# A nanobody against a DUF86 domain-containing protein

We begin with a 112-residue nanobody whose three binding loops, CDR1 to CDR3, lay across a largely helical face of its target, a DUF86 domain-containing protein from the Bacteroidota/Chlorobiota group.

The target: MSKRDDRLLLQDMAEAVDKILRYTEGRSFDQWQGDEFLQDAVIRNFEVIGEACRHLSHALTREHPDIDWGGIRDFRNLLVHEYFGVDATIVWEILSTDLPKLRTRLHELVGR

The starting binder: EVQLVESGGGLVQAGGSLRLSCVASGIKHGLIFAAWYRQPPGNERDWVATISPATIKYADSVKGRFTVSRDNAKNTLYLQMNSLEPEDTATYYCWDKIRKIWGQGTLVTVSS

Here is the predicted structure of the unmutated complex.
């Protein structure tokens, strides 16, 4: 992968993170749990994040080991392939825990 | 069936280091959302650290001394424990938060 291709992939990831945070802004867990359309939209964007991450060059991912690129990719694989699925509580906990920091780091990388 | 097996425990002098492993079998997508817990002799299980797709969090008592990592190709979660203290003596457990399963534990004894 060239550095130019990496930038486009990082931009796709950053835009998908921004969408998740925008869609969930101001929502409580109870509102989240009861809104299947919101859940589907969020999960779709997690899949975009992980798919783009899967194509990043090894050079880029080694340069930024503070980001768990493998974990991001593997969460997408879990969402797509896990027979029993990942319930809404777990998705909410992950988006609340991981995305604010990931958003900051992705925007820094894209701005370079 | 899904199983978690911890290893790497043993007897170590204060100030020493150990690396614990938690190998997951029967899963395809790794230990994406998982934690380390420990149970000191005669006490309840205490949270040590949590790893999510993009973030790692630590209990204050181990922060700076313990490091969690994962190798998704091997379905393995690691706990690197440095600057060990007698108070770190415990049975250490791996917890898969998605599948809600515990490992069997590995004993760590830190002597003065």
């Amino acid at each position: 992968m060239s550095k130019r291709d990496d930038r486009l992939l990082l931009q796709d990831m950053a835009e998908a993170v921004d969408k998740i945070l925008r869609y969930t802004e101001g929502r409580s867990f109870d509102q989240w749990q009861g809104d299947e359309f919101l859940q589907d939209a969020v999960i779709r964007n997690f899949e975009v994040i992980g798919e783009a991450c899967r194509h990043l060059s090894h050079a880029l991912t080694r340069e930024h080991p503070d980001i768990d690129w493998g974990g991001i990719r593997d969460f997408r694989n879990l969402l797509v392939h896990e027979y029993f699925g990942v319930d809404a509580t777990i998705v909410w906990e992950i988006l609340s825990t991981d995305l604010p920091k990931l958003r900051t780091r992705l925007h820094e990388l894209v701005g370079r | 069936e899904v199983q978690l097996v911890e290893s790497g425990g043993g007897l170590v002098q204060a100030g020493g280091s150990l690396r614990l492993s938690c190998v997951a079998s029967g899963i395809k997508h790794g230990l994406i959302f998982a934690a380390w817990y420990r149970q000191p002799p005669g006490n309840e299980r205490d949270w040590v650290a949590t790893i999510s797709p993009a973030t790692i969090k630590y209990a204050d008592s181990v922060k700076g001394r313990f490091t969690v990592s994962r190798d998704n190709a091997k379905n393995t979660l690691y706990l690197q424990m440095n600057s060990l203290e007698p108070e770190d003596t415990a049975t250490y457990y791996c917890w898969d938060k998605i599948r809600k399963i515990w490992g069997q534990g590995t004993l760590v004894t830190v002597s003065s």

All structures here were modeled, so take every effect on binding as a prediction, not a measurement. Numbering runs sequentially along each chain, not by an antibody scheme.

CDR1 rested on the target's Asp74 to His81 stretch and reached its Ile90 and Ile94. CDR2 gathered around the target's Asp98, while CDR3 formed salt bridges to its Glu82 and Glu93. Each mutant was built on the best design so far, the current lead, and compared with it.

## CDR1 and CDR2 along the target's helices

The first mutant changed the binder's His29 to Trp and Ile32 to Leu. His29 had rested against the target's Asn77, Leu78 and His81, and Ile32 against its Asp74 and Phe75. With these changes, predicted binding weakened. The model could not place the binder reliably, so we cannot tell which new shape fitted poorly.

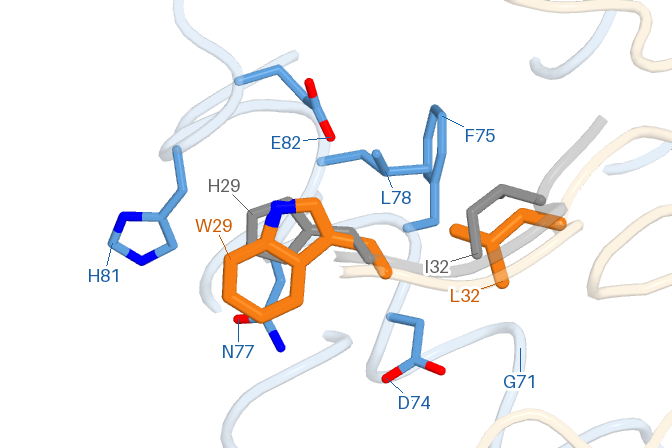
His29 to Trp and Ile32 to Leu near target Asp74, Phe75, Leu78 and His81, with old side chains gray, new ones orange and target residues blue. Throughout, dashed lines are the polar contacts of just the one model drawn; the discussion ignores those that don't recur across predictions.

Next came Ile32 to Gly with Ser52 to Asn, whose serine had hydrogen-bonded to the target's Asp98. For this pair, the model expected binding to fall sharply. The binder's position was again uncertain. Glycine removes the side chain and loosens the backbone, a plausible cost, though Asn52 may have contributed.

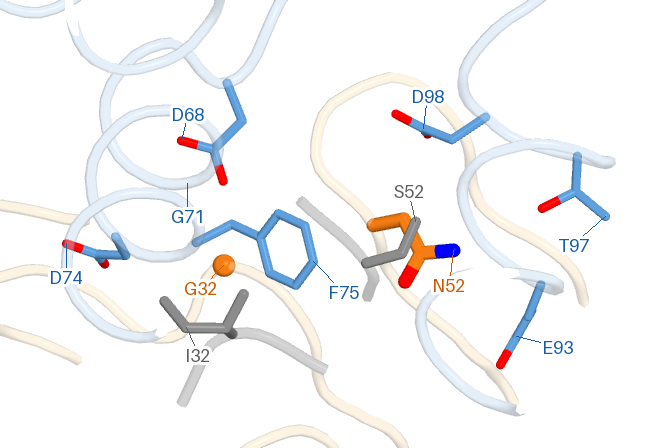
Ile32 to Gly and Ser52 to Asn, with target Asp74, Phe75 and Asp98.

Then we had Ala54 to Ile. The alanine had touched the target's Ile72 and Asp98, with a backbone hydrogen bond to the latter. This variant seemed, in the model, to bind more strongly than the current lead, and replaced it. Ile54 met the target's Asp98, Leu99 and Leu102, probably burying hydrophobic surface beyond alanine's reach.

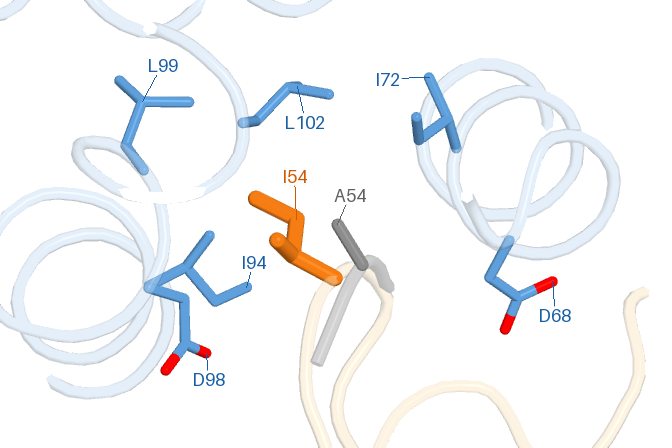
Ala54 to Ile, with target Ile72, Asp98, Leu99 and Leu102.

On that background came His29 to Tyr and Pro53 to Tyr. His29 lay along the target's Asn77, Leu78 and His81, and Pro53 on its Phe75 and Ile94. The binder bearing both was predicted to outperform the current lead, and both were carried forward. Tyr29 kept the histidine's partners, while Tyr53 added the target's Phe46, Ile72, Asp98 and Leu102. A ring filling a hydrophobic hollow is an attractive explanation, but neither change was tested alone.

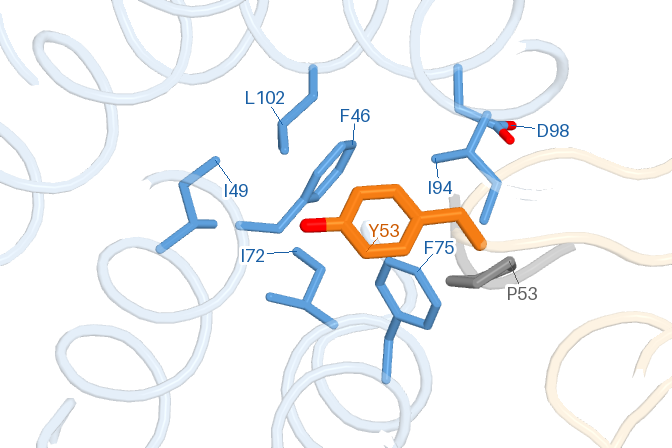
Pro53 to Tyr, with target Phe46, Ile72, Phe75, Ile94 and Leu102.

## Around the target's Asp74 and Asp98

The following mutant changed Ile32 to Arg, where the isoleucine now touched the target's Asp74, Phe75 and Leu78. With arginine, predicted binding weakened greatly. Arg32 formed salt bridges to the target's Asp68 and Asp74 but left Phe75 and Leu78, and Tyr53 lost the target's Phe46 and Leu102. Exposed charge pairs apparently could not make up for the disturbed packing.

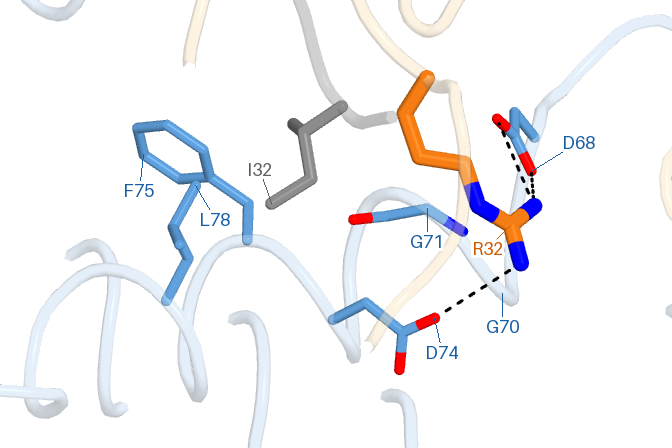
Ile32 to Arg, with target Asp68, Asp74, Phe75 and Leu78.

Now consider Ile54 to Ala with Lys57 to Glu. Ile54 had nestled among the target's Ile72, Asp98, Lys101 and Leu102, while Lys57 only grazed its Thr97. For this mutant, the model expected binding to fall. Ala54 still touched the target's Ile72 and Leu102, and Glu57 paired with its Lys101. Shrinking position 54 plausibly undid the earlier gain, though the glutamate may share responsibility.

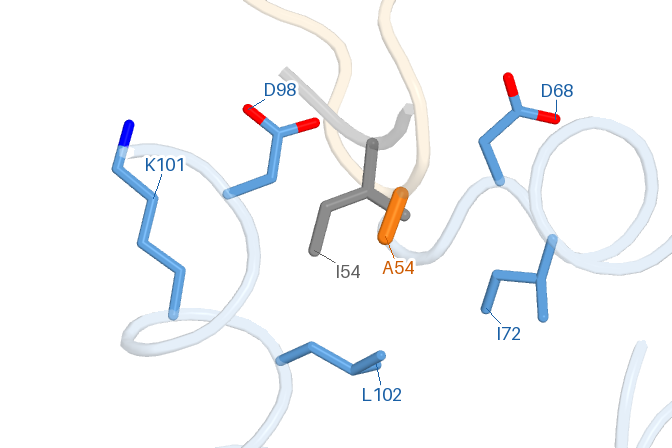
Ile54 to Ala, with target Ile72, Asp98, Lys101 and Leu102.

Another mutant combined Ile32 to Arg with Thr55 to Ile. Ile32 had sat on the target's Asp74, Phe75 and Leu78, and Thr55 had hydrogen-bonded to its Asp98 through side chain and backbone. It seemed from the model that this variant bound far less strongly than the current lead. Arg32 held only the target's Asp74, and Ile55 leaned on its Asp98 and Lys101. Given its effect alone, arginine was the likelier cause.

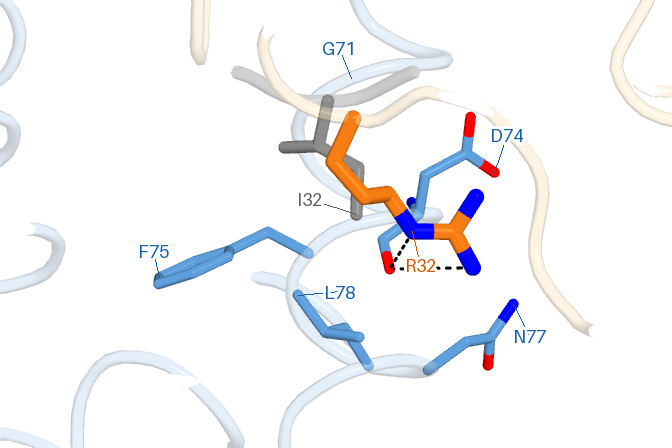
Ile32 to Arg, with target Asp74, Phe75 and Leu78.

What about Thr55 to Ile by itself, replacing the hydroxyl that bonded to the target's Asp98? The binder bearing it performed like the current lead in the prediction, and was not adopted. Ile55 kept the backbone bond and lay against the target's Asp98 and Lys101, so new packing may have offset the missing hydroxyl.

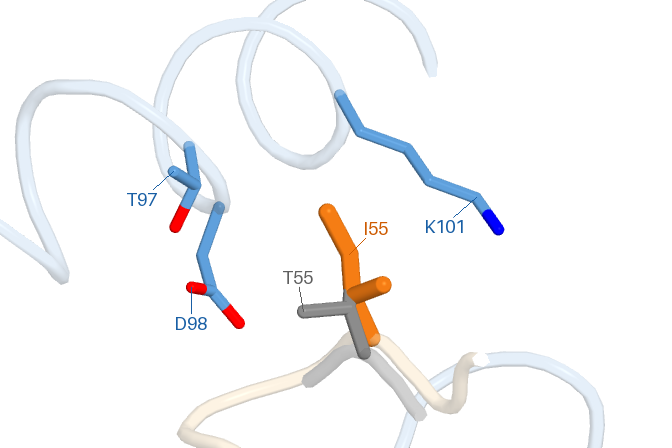
Thr55 to Ile, with target Thr97, Asp98 and Lys101.

## The edge of CDR2, and CDR3

Lys57 to Glu was also tried alone, at the lysine that brushed the target's Thr97. With this change, predicted binding weakened. Glu57 found no lasting partner, and the binder's Thr55 lost its backbone bond to the target's Asp98. The effect may have been indirect, as the contacts at position 57 explain little.

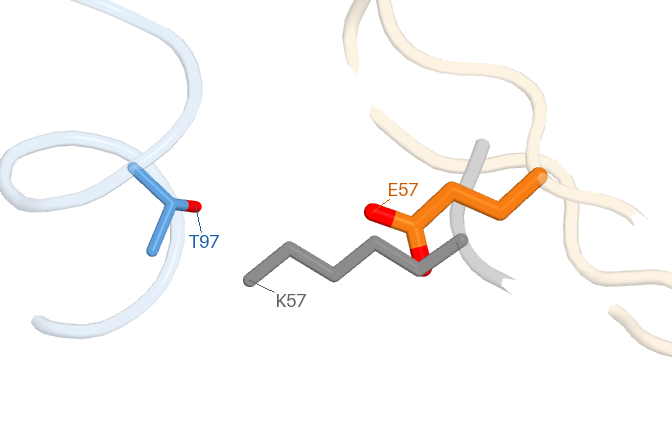
Lys57 to Glu, with target Thr97.

In CDR3, the change was Ile98 to Leu, at a binder residue resting on the target's Leu78 and Ile90. For leucine, the model expected binding to fall. Leu98 kept the same partners, so the contacts do not explain the result. Perhaps isoleucine's branching near the backbone fitted more snugly.

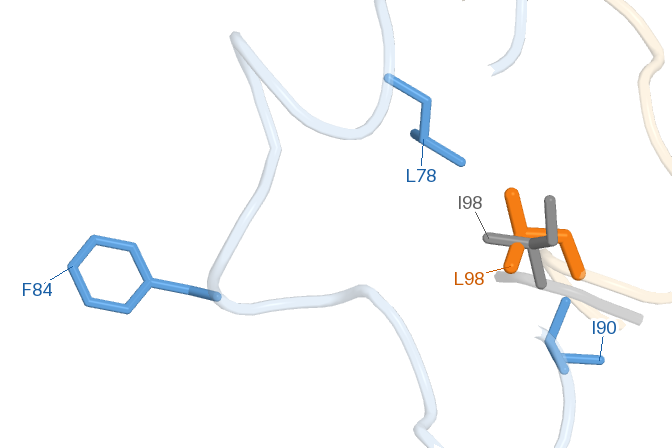
Ile98 to Leu, with target Leu78, Phe84 and Ile90.

## CDR1 and the neighboring CDR2 tyrosine

Back in CDR1, we had Tyr29 to Asn and Ile32 to Gln. Tyr29 had covered the target's Asn77, Leu78 and His81, and Ile32 its Asp74, Phe75 and Leu78. This variant seemed, in the model, to bind less strongly than the current lead. Asn29 hydrogen-bonded to the target's Glu82 but left Leu78 and His81, while Gln32 bonded to the backbone of its Asp74 and left Phe75. Hydrogen bonds that compete with water were probably a poor trade for packing.

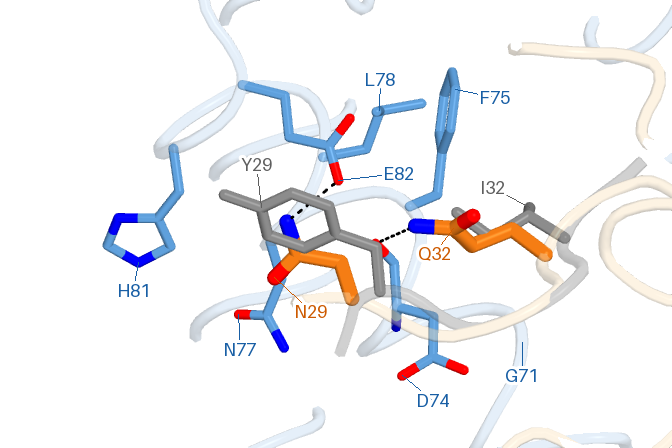
Tyr29 to Asn and Ile32 to Gln, with target Asp74, Phe75, Asn77, His81 and Glu82.

Tyr53 to Phe removed the hydroxyl from the ring surrounded by the target's Phe46, Ile72, Phe75, Ile94, Asp98 and Leu102. The binder bearing it was predicted to perform like the current lead, and tyrosine stayed. Phe53 lost the target's Phe46 and Leu102, kept the others, and made backbone bonds to its Asp68 and Asp98. The ring evidently mattered more than the hydroxyl.

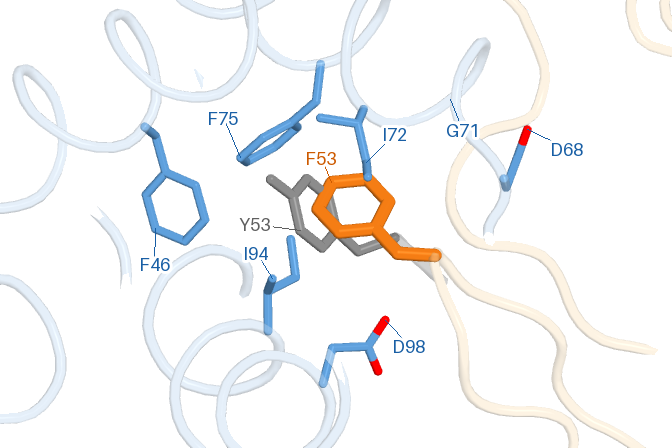
Tyr53 to Phe, with target Phe46, Ile72, Phe75, Ile94 and Asp98.

Gly30 to Gln added a side chain where the binder had only skimmed the target's Asp74. With glutamine, predicted binding weakened. Gln30 settled against that aspartate, but neighboring Tyr29 lost the target's Asn77 and Leu78. Glycine may permit the loop shape that positions the tyrosine.

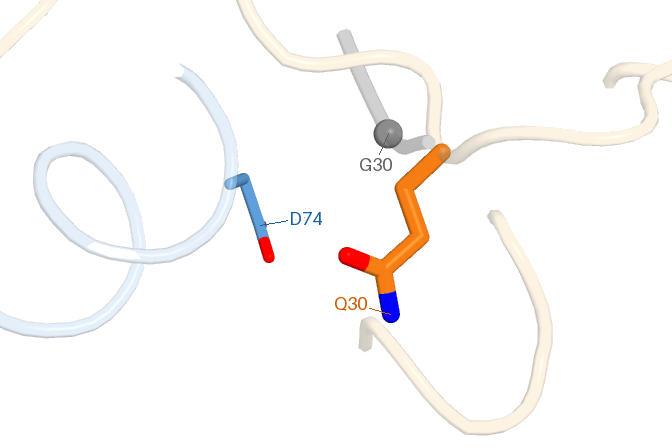
Gly30 to Gln, with target Asp74.

## Along the target's Glu93 to Lys101

The next mutant changed Ser52 to Phe and, in CDR3, Arg99 to Ile. Ser52 had hydrogen-bonded to the target's Asp98, while Arg99 by now made only glancing contact with its Leu78. For this pair, the model expected binding to rise, and the mutant became the current lead. Phe52 lay on the target's Glu93 and Ile94, and Ile54 gained a backbone bond to its Asp68. Ile99 had no stable partner. That suggests the ring helped by extending the packed surface, although the two changes were never separated.

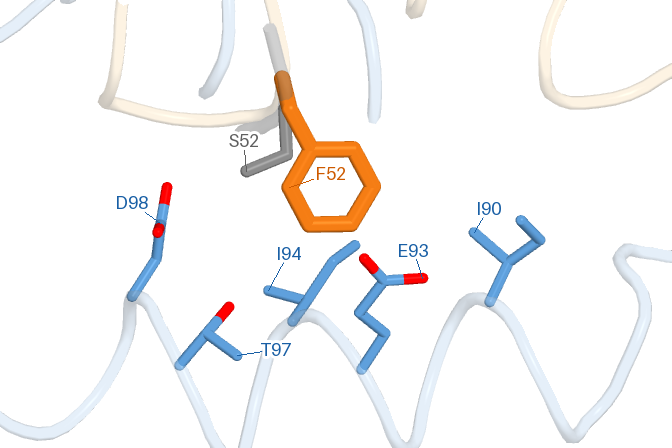
Ser52 to Phe, with target Glu93, Ile94 and Asp98.

From there came Ile32 to Arg with Phe52 to Gly. Ile32 now touched just the target's Asp74, and Phe52 its Glu93 and Ile94. It seemed from the model that this variant bound much less strongly than the current lead. Arg32 held nothing consistently, Gly52 hardly reached the target, and the binder's Phe33 and Lys97 lost the target's Ile90. Losing the ring may have hurt, but arginine had already been costly alone.

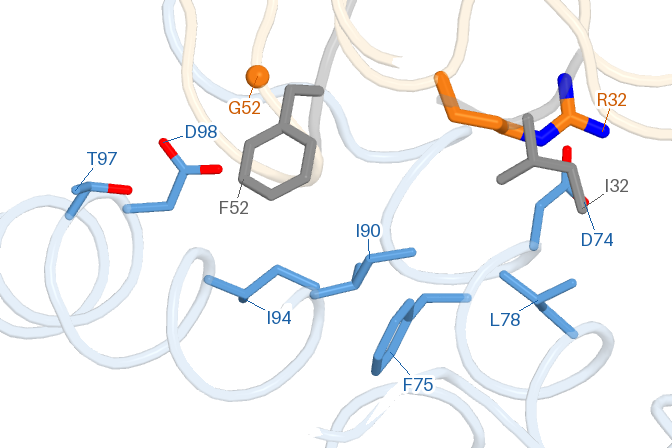
Phe52 to Gly and Ile32 to Arg, with target Asp74, Phe75, Ile94 and Asp98.

Then Thr55 to Ile was paired with Lys57 to Glu. Thr55 had hydrogen-bonded to the target's Asp98, and Lys57 had no regular partner. The binder bearing both was predicted to underperform the current lead by a wide margin. Ile55 touched the target's Asp98 and Lys101 without either hydrogen bond, and Glu57 formed a salt bridge to that lysine. Losing the backbone bond, which isoleucine alone had preserved on the earlier lead, may have mattered.

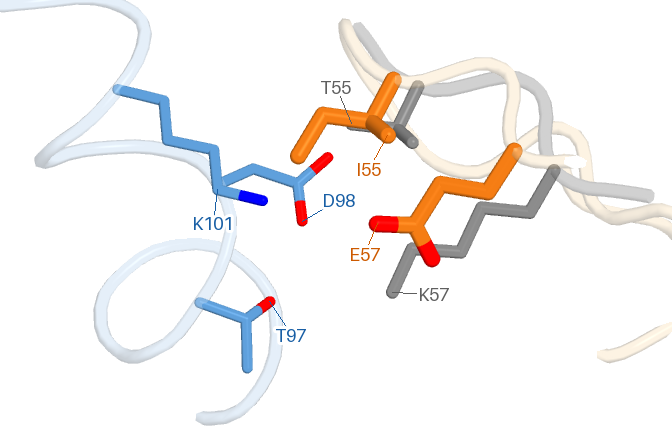
Thr55 to Ile and Lys57 to Glu, with target Thr97, Asp98 and Lys101.

Another mutant changed Tyr29 to Arg and Phe52 to Tyr. These rings had rested, respectively, on the target's Asn77 and His81 and on its Glu93 and Ile94. With both changes, predicted binding weakened greatly. No dependable binding position emerged, leaving us unable to separate the new charge from the added hydroxyl.

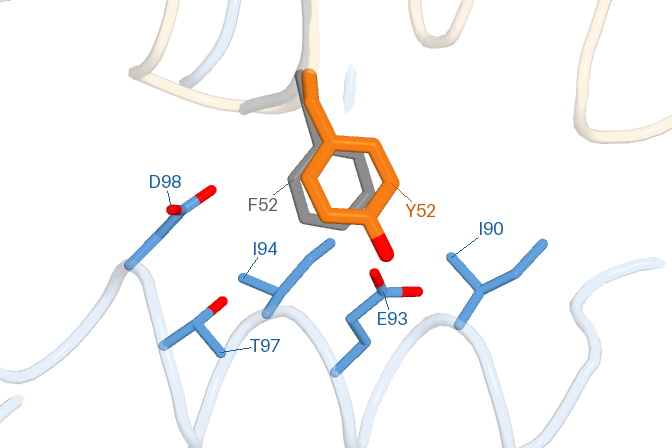
Phe52 to Tyr, with target Glu93, Ile94 and Asp98.

Lys57 to Glu was then tried alone on this lead, where the lysine made no persistent contact with the target. For this change, the model expected binding to hold, and the lead stayed in place. Glu57 also stayed clear of the target. Its earlier cost therefore appeared to depend on the surrounding design.

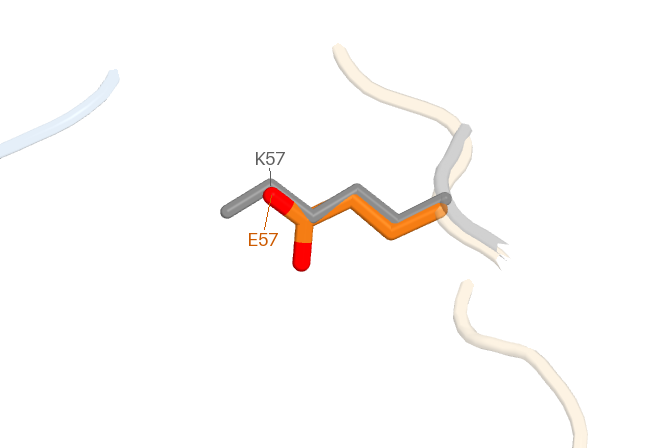
Lys57 to Glu, with no target residue near enough to draw.

## What this target wants from a binder

The best design carried His29 to Tyr, Ser52 to Phe, Pro53 to Tyr, Ala54 to Ile and Arg99 to Ile. It was predicted to bind far better than the start, with a confidently modeled interface.

Its sequence: EVQLVESGGGLVQAGGSLRLSCVASGIKYGLIFAAWYRQPPGNERDWVATIFYITIKYADSVKGRFTVSRDNAKNTLYLQMNSLEPEDTATYYCWDKIIKIWGQGTLVTVSS

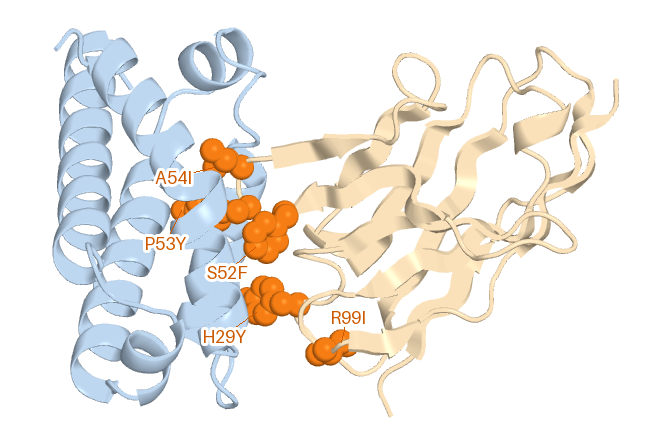
The final complex, with the target pale blue, the binder pale orange and side chains that differ from the start as orange spheres.

Above all, the predictions favored hydrophobic bulk in CDR2: Phe52 over the target's Glu93 and Ile94, Tyr or Phe at 53 against its Ile72, Phe75 and Ile94, and Ile54 reaching its Leu102. At binder position 55, they favored keeping the backbone hydrogen bond to the target's Asp98.

In CDR1, they favored Tyr29 along the target's Asn77 and His81, glycine at 30 and isoleucine at 32. In CDR3, isoleucine was preferred to leucine at 98. The binder's Phe33 on the target's Phe75, Ile90 and Ile94 was never varied, nor were the salt bridges from binder Arg70, Lys97 and Lys100 to target Asp74, Glu93 and Asp87.

The predictions argued against arginine at binder position 32, against trading CDR1 packing for polar contacts, and against combining Ile55 with Glu57. Even on this acidic face, they favored well-fitted rings and branched side chains over added salt bridges.